Fitting a minibinder to lysophospholipase L1

The surface in question, on lysophospholipase L1 from Thermoactinomycetaceae, consists of helical segments and neighboring loops, with aromatic and aliphatic side chains interspersed among polar and basic ones. The binder is an 84-residue miniprotein. Its complexes with the target are modeled, and every binding outcome is a prediction drawn from them, not a measurement.

Target sequence: MTTPSYLYVALGDSITEGYSAPNRQGFATQLSRRLNEHIDSFSLVNTGKKGLTSGRLASILTSSSPHAHAVSQSSLLTLNIGGNDLIHAYVKYFLFGNMSIYARTIHTYKNNLHQIYKQIRQLSHAPLYTLNQFNPFPQSRTANTWIPLLNKATAEVSSTWNVTIVDIGELFRNREPKLIHQYRTGRLTDIRFGSGSYPVHPNRLGHQVITDALWETIIGQKNSRTG

Starting binder: MDWLSRAYDFFSDAANSRDFPSFFPFFSDDDDDDSFFSFPTKLERFFENFSGDEEDAPEALLRLLDELDEDQLLFLIYFLERAR

Backbone model:
Amino acid sequence: MTTPSYLYVALGDSITEGYSAPNRQGFATQLSRRLNEHIDSFSLVNTGKKGLTSGRLASILTSSSPHAHAVSQSSLLTLNIGGNDLIHAYVKYFLFGNMSIYARTIHTYKNNLHQIYKQIRQLSHAPLYTLNQFNPFPQSRTANTWIPLLNKATAEVSSTWNVTIVDIGELFRNREPKLIHQYRTGRLTDIRFGSGSYPVHPNRLGHQVITDALWETIIGQKNSRTG
Amino acid sequence: MDWLSRAYDFFSDAANSRDFPSFFPFFSDDDDDDSFFSFPTKLERFFENFSGDEEDAPEALLRLLDELDEDQLLFLIYFLERAR
Repeated sequence: MTTPSYLYVALGDSITEGYSAPNRQGFATQLSRRLNEHIDSFSLVNTGKKGLTSGRLASILTSSSPHAHAVSQSSLLTLNIGGNDLIHAYVKYFLFGNMSIYARTIHTYKNNLHQIYKQIRQLSHAPLYTLNQFNPFPQSRTANTWIPLLNKATAEVSSTWNVTIVDIGELFRNREPKLIHQYRTGRLTDIRFGSGSYPVHPNRLGHQVITDALWETIIGQKNSRTG
Repeated sequence: MDWLSRAYDFFSDAANSRDFPSFFPFFSDDDDDDSFFSFPTKLERFFENFSGDEEDAPEALLRLLDELDEDQLLFLIYFLERAR
């Protein structure tokens, strides 16, 4: 064997898993193909899981899990997390009306992301790129308030751990109808029965745009490091 | 008003909406056992197995919410947005 394979490990939720991309071939699959075409032989381990919260991911990485093993073997890492944390908070806020739910959710998310980065760095020195959250409901006052607060939390924790953020929140801003699966009005009422996938995932073009942003960031940093 | 009463009425209506085929097909798929424990069935079981102690309902509801998957939570948001 004269050509060792590099390993790209993708961590995250349904977006990393590839929901609403044709055949689940979302940004992780697309990035892996581009790495193979232009850089070197890469294998992909996509650990994305629909519904995954930051707390659950932190727990998985702390254990002797397939996720932890894949991270320890990784040459490149991407992470997206936190969207499901906010979905849980939305339901609790609607039921109980207590705004402190969001402050507690952000605080807990920050602690969990600290633990995620700690565990990743105990397992691997690979370059890590974290995607922040785009806002799938730009006409929702609630989403317009809390998604930026989550992204601020992501930025604060990522700065502490020197983790590069790829800002898909800004990338999607004012382009939601083109990039989000089943986008209609940008209100929470866009959520409907029977779709099998909801307007909280990028569509085909959205995944391509994420892939392009990741690629440009990775290539820009790779060229700097080889100089 | 009473958040417990509103939640109970909402979930009871969802559980009794067996004539919402799009709701049931969403939670039922190729596995019959999983179909019986879909989102409406989980809600029915929660309320049927509830001790009847109203003071315990808030914590039990919170535990239920923490166990729901993404699809179930998004459907709750759909119902809640239409109920206000």

Each mutant carries edits to the binder and is built on and compared with the working design, the best one so far.

1. What does Trp3→Tyr do in the binder's first helix? Prediction: The edit is predicted to be tolerated, with no real gain. Neither the indole nor the smaller phenol yields a reliable placement on the target, so there are no dependable contacts to compare. The starting binder remains the working design.

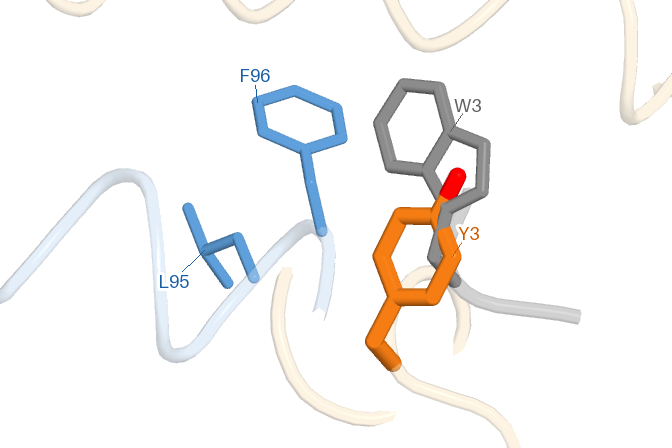
Trp3→Tyr with target Leu95 and Phe96; close-ups show the old side chain in gray, the new one in orange and target residues in blue. Here and below, any dashes link polar atoms that lie close in one sampled model; the description keeps to bonds found in a majority of the models.

2. How does Glu70→Gln + Arg84→Lys, in the fourth helix and at the chain's end, fare? Prediction: The pair is predicted to strengthen binding. The previously unsettled binder now takes a defined position, with Gln70 against target Lys50 and hydrogen-bonded to target Asn84 and His201. Binder Lys84 has no consistent partner. An amide can donate hydrogen bonds where a carboxylate cannot, which may suit this polar site, but neither edit is tested alone. Both are carried forward.

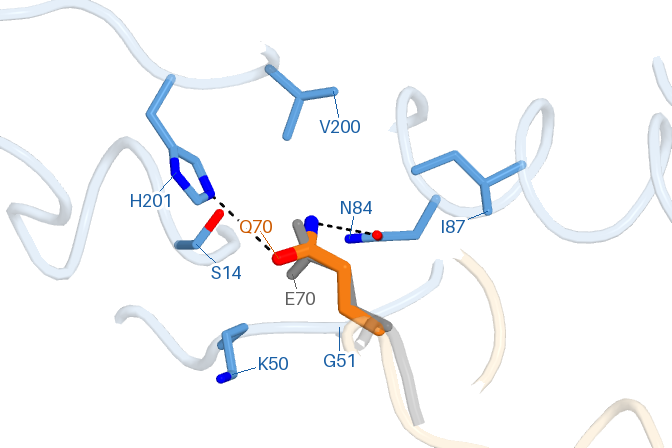
Glu70→Gln with target residues including Lys50, Asn84 and His201.

3. What follows from Leu73→Thr in the fourth helix? Prediction: This is expected to hurt. Leucine rests against target Ile87, His88 and Val91, whereas with threonine the binder's placement becomes uncertain. A shorter, polar side chain probably covers this largely nonpolar patch poorly, and it may also destabilize the helix. Leu73 stays.

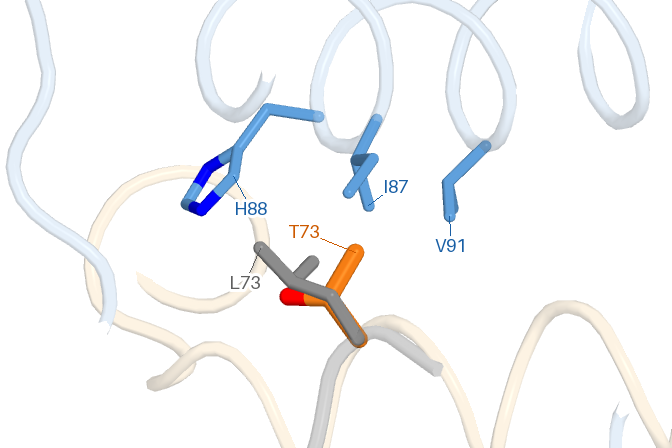
Leu73→Thr with target Ile87, His88 and Val91.

4. What is the effect of Asp71→Leu in the same helix? Prediction: The calculation disfavors it. Aspartate forms a salt bridge with target Lys50, and the mutant has no well-defined bound position. Leucine cannot pair with a positive charge, so the loss of that bridge is a likely cause. Asp71 is retained.

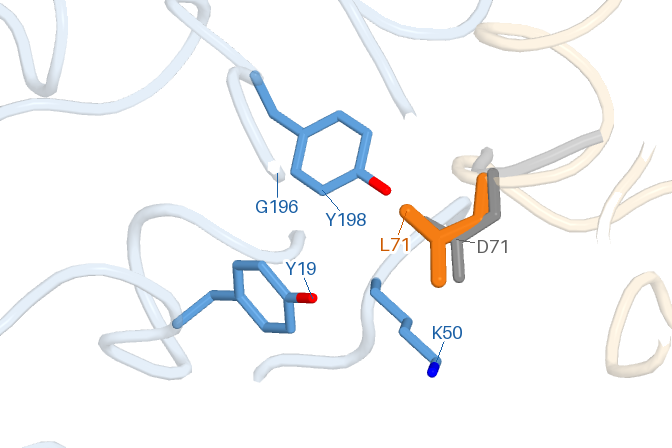
Asp71→Leu with target Tyr19, Lys50, Gly196 and Tyr198.

5. How does Leu68→His, in the loop before the fourth helix, compare? Prediction: Binding is expected to stay about the same. Leucine only grazes target His88, while histidine lies against target Arg56. Elsewhere, binder Trp3 moves from target Phe96 to Leu95, and binder Pro58 and Leu61 pick up target Phe96 and Leu95, respectively. Binder Phe10 loses target Phe94, and binder Leu65 loses target Leu95. These exchanges may cancel out, and the working design is unchanged.

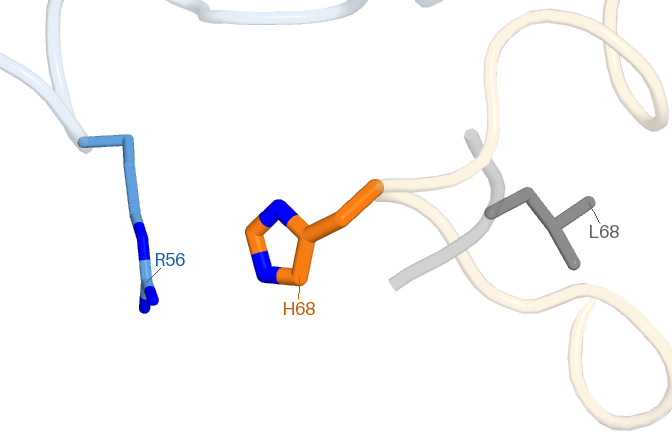
Leu68→His with target Arg56.

6. What comes of Pro58→Ala + Leu80→Ile, in the third and fourth helices? Prediction: Together they are computed to be favorable. Proline hardly reaches target Phe96, but alanine sits against it. Isoleucine keeps leucine's contact with target Phe94 and adds target Tyr90, which also gains a hydrogen bond from binder Lys84. A more regular helix, a closer fit to the aromatic rings, or both could be responsible. Both edits enter the working design.

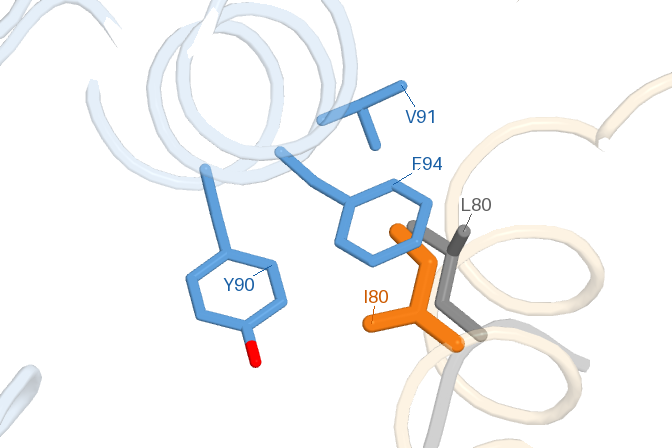
Leu80→Ile with target Tyr90, Val91 and Phe94.

7. What does Phe23→Val do in a binder loop? Prediction: It is predicted to strengthen binding greatly. Phenylalanine leans on target Phe193, whereas valine makes no lasting contact with the target, so the contacts do not explain the gain. Perhaps the smaller side chain lets the loop settle differently. Val23 is carried forward.

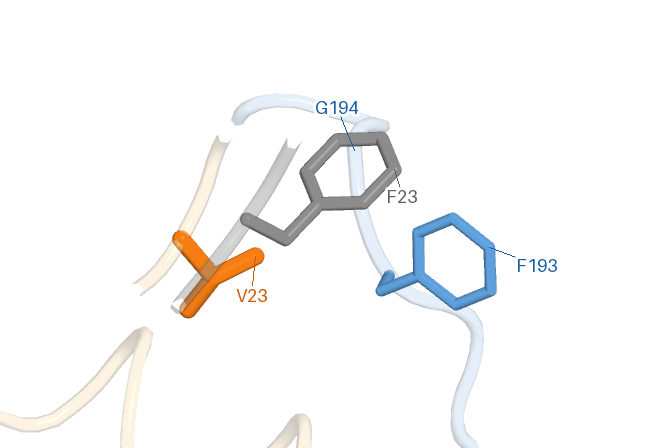
Phe23→Val with target Phe193 and Gly194.

8. How does the nearby loop edit Asp19→Arg fare? Prediction: It is computed to be highly unfavorable. Aspartate lies against target Phe193, while arginine finds no stable partner. Binder Arg6 also loses its hydrogen bond to the backbone of target Phe96, and binder Phe10 and Leu65 part from target Leu95 and Lys92, respectively. The longer, oppositely charged side chain may shift how the whole binder sits. Asp19 stays.

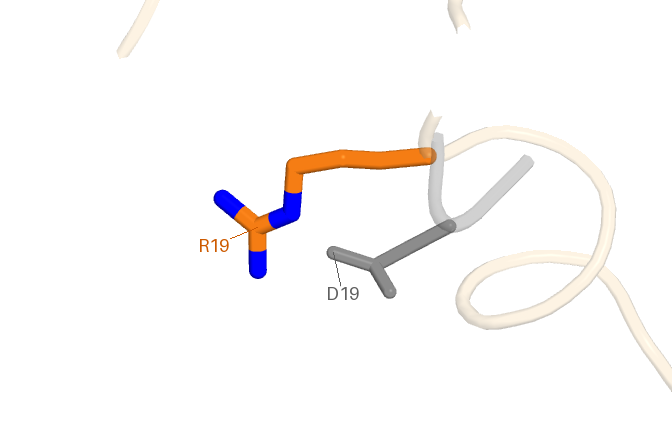
Asp19→Arg, with the old binder laid onto the new pose and no target residue near enough to draw.

9. What happens with Leu74→Phe in the fourth helix? Prediction: The swap is computed to be roughly neutral. Leucine touches target Ile87, Ile191 and Tyr198, and phenylalanine keeps these while reaching target Val200. This hydrophobic patch seems to have room for a ring without rewarding it. The working design keeps Leu74.

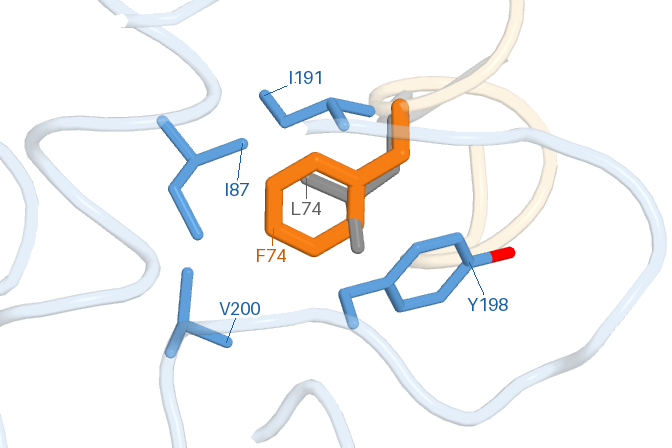
Leu74→Phe with target Ile87, Ile191, Tyr198 and Val200.

10. What results from Phe10→Val + Asp66→Thr, in the first and third helices? Prediction: This mutant is predicted to weaken binding. Phenylalanine spans target Phe94 and Leu95, but valine reaches only Phe94. Aspartate's salt bridge with target Lys92 gives way to threonine's glancing contact with target His88 and Lys92. Binder Arg6 trades its hydrogen bond to the target Phe96 backbone for contact with target Phe94 and Leu95. Target Leu95 gains binder Ala7 but loses binder Phe11, and binder Leu61 leaves target Phe96. Reduced hydrophobic cover or the lost charge pair could each be to blame. Neither edit is kept.

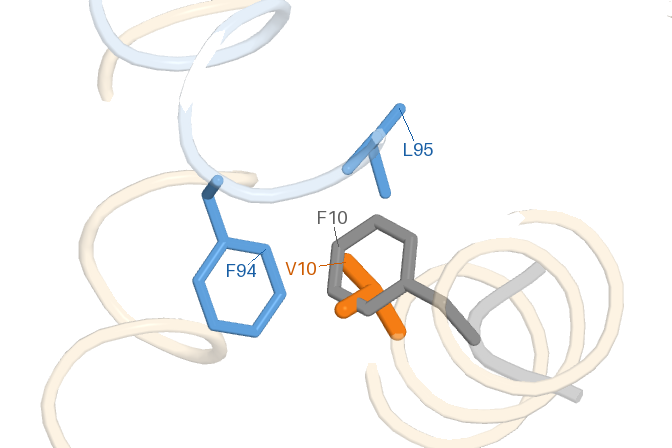
Phe10→Val with target Phe94 and Leu95.

11. What does the loop edit Phe24→Ala bring? Prediction: It is expected to hurt severely. Neither side chain has a persistent target contact, yet binder Arg6 loses its hydrogen bond to the target Phe96 backbone, and binder Leu61 and Leu65 separate from target Phe96 and Lys92, respectively. The ring may support the binder's own fold and so position other residues. Phe24 is retained.

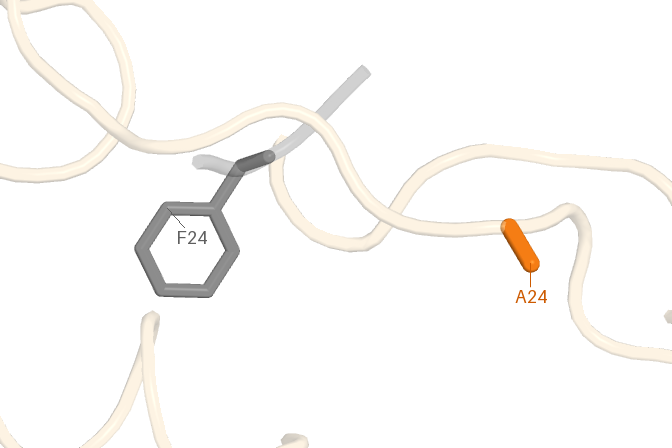
Phe24→Ala, with the old binder superimposed on the new pose and no target residue close enough to show.

12. How does Phe10→Met + Tyr78→Leu, in the first and fourth helices, compare? Prediction: The combination is disfavored by the calculation. Methionine keeps phenylalanine's contacts with target Phe94 and Leu95 and adds target Val91, which binder Leu65 now meets too. Tyrosine covers target Ile191 and Phe193, leucine only the latter. Binder Arg6 again exchanges its hydrogen bond for contact with target Phe94 and Leu95, while binder Phe11 loses target Leu95 and binder Asp19 loses target Phe193. The losses apparently outweigh the gains, though each edit's share is unknown. Both are dropped.

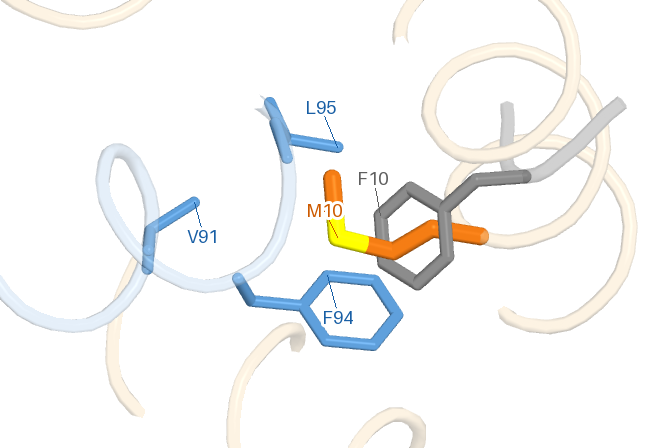
Phe10→Met with target Val91, Phe94 and Leu95.

13. What is the effect of Phe10→Tyr + Glu81→His, in those same helices? Prediction: The pair is predicted to be very damaging. Tyrosine meets target Phe94 and Leu95 as phenylalanine does. Histidine preserves glutamate's hydrogen bond to target Tyr90 and contact with target Leu188, adding target Thr189. These contacts leave the decline unexplained, although a hydroxyl in nonpolar surroundings or the missing negative charge might contribute. The working design stands.

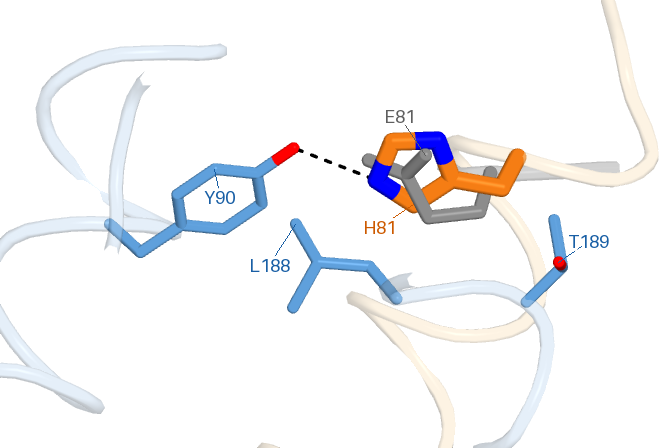
Glu81→His with target Tyr90, Leu188 and Thr189.

14. What follows from Phe75→Val in the fourth helix? Prediction: The calculation strongly disfavors it. Phenylalanine lies against target Phe193, whereas valine merely brushes target Tyr198. Binder Ile80 gains target Val91, but binder Arg6 loses its hydrogen bond to the target Phe96 backbone. Valine is probably too short to replace the contact between rings. Phe75 stays.

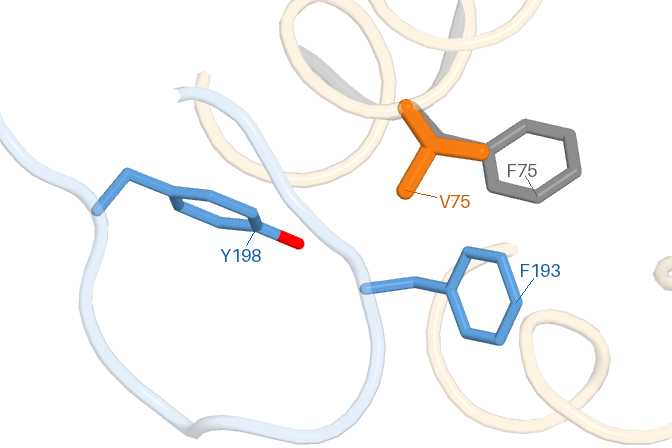
Phe75→Val with target Phe193 and Tyr198.

15. What does Tyr78→Glu do in that helix? Prediction: It is predicted to be tolerated, with little net change. Glutamate keeps tyrosine's contacts with target Ile191 and Phe193, adds target Arg192 and hydrogen-bonds to the target Phe193 backbone, while binder Leu74 loses target Ile87. New polar interactions may compensate for the missing ring. The edit is not adopted.

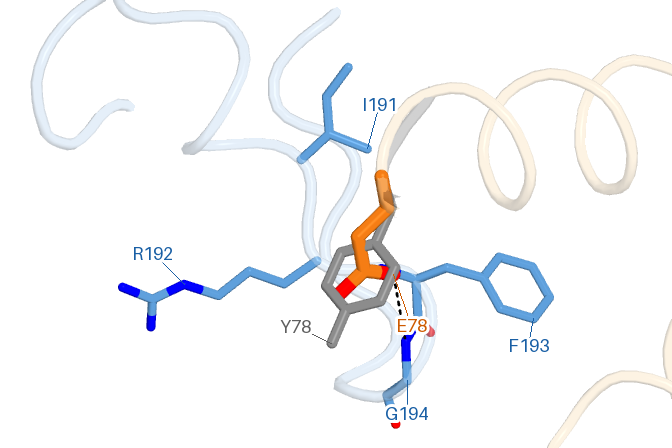
Tyr78→Glu with target Ile191, Arg192, Phe193 and Gly194.

The best design overall is mutant 7, which carries Phe23→Val + Pro58→Ala + Glu70→Gln + Leu80→Ile + Arg84→Lys. It has a confidently modeled interface and is predicted to bind far better than the starting binder.

Final binder: MDWLSRAYDFFSDAANSRDFPSVFPFFSDDDDDDSFFSFPTKLERFFENFSGDEEDAAEALLRLLDELDQDQLLFLIYFIERAK

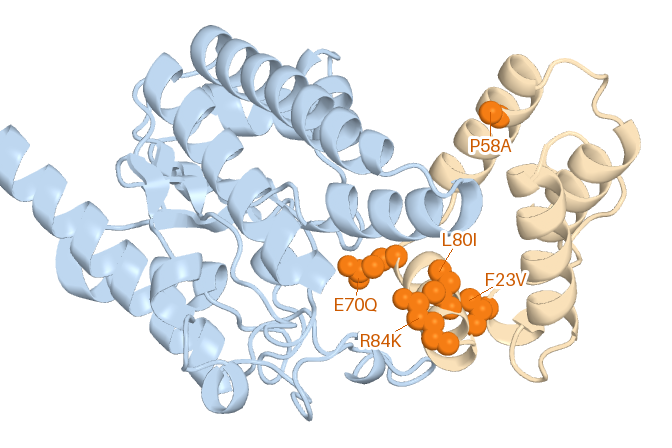
The whole final complex, with the target in pale blue, the binder in pale orange and side chains that differ from the start as orange spheres.

The predictions favor a binder whose fourth helix presents a hydrophobic face: Leu73 against target Ile87, His88 and Val91, an aromatic Phe75 against target Phe193, and Ile77 and Ile80 beside target Tyr90. Polar groups flank that face, with an acidic binder Asp71 at target Lys50, the amide of binder Gln70 at target Asn84, and binder Glu81 at target Tyr90. From the other helices, binder Phe10 and Ala58 cover target Phe94 to Phe96, and binder Asp66 pairs with target Lys92. The preferences at binder positions 10, 58, 66, 70, 80 and 81 rest only on combined edits.

There is latitude at binder position 74, for leucine or phenylalanine, and at 78, for tyrosine or glutamate. In the binder's loop, the calculation prefers valine to phenylalanine at 23 but favors keeping Asp19 and Phe24. The binder changes it most clearly argues against are a short polar residue at 73, a nonpolar one at 71, arginine at 19, and small side chains in place of the rings at 24 and 75.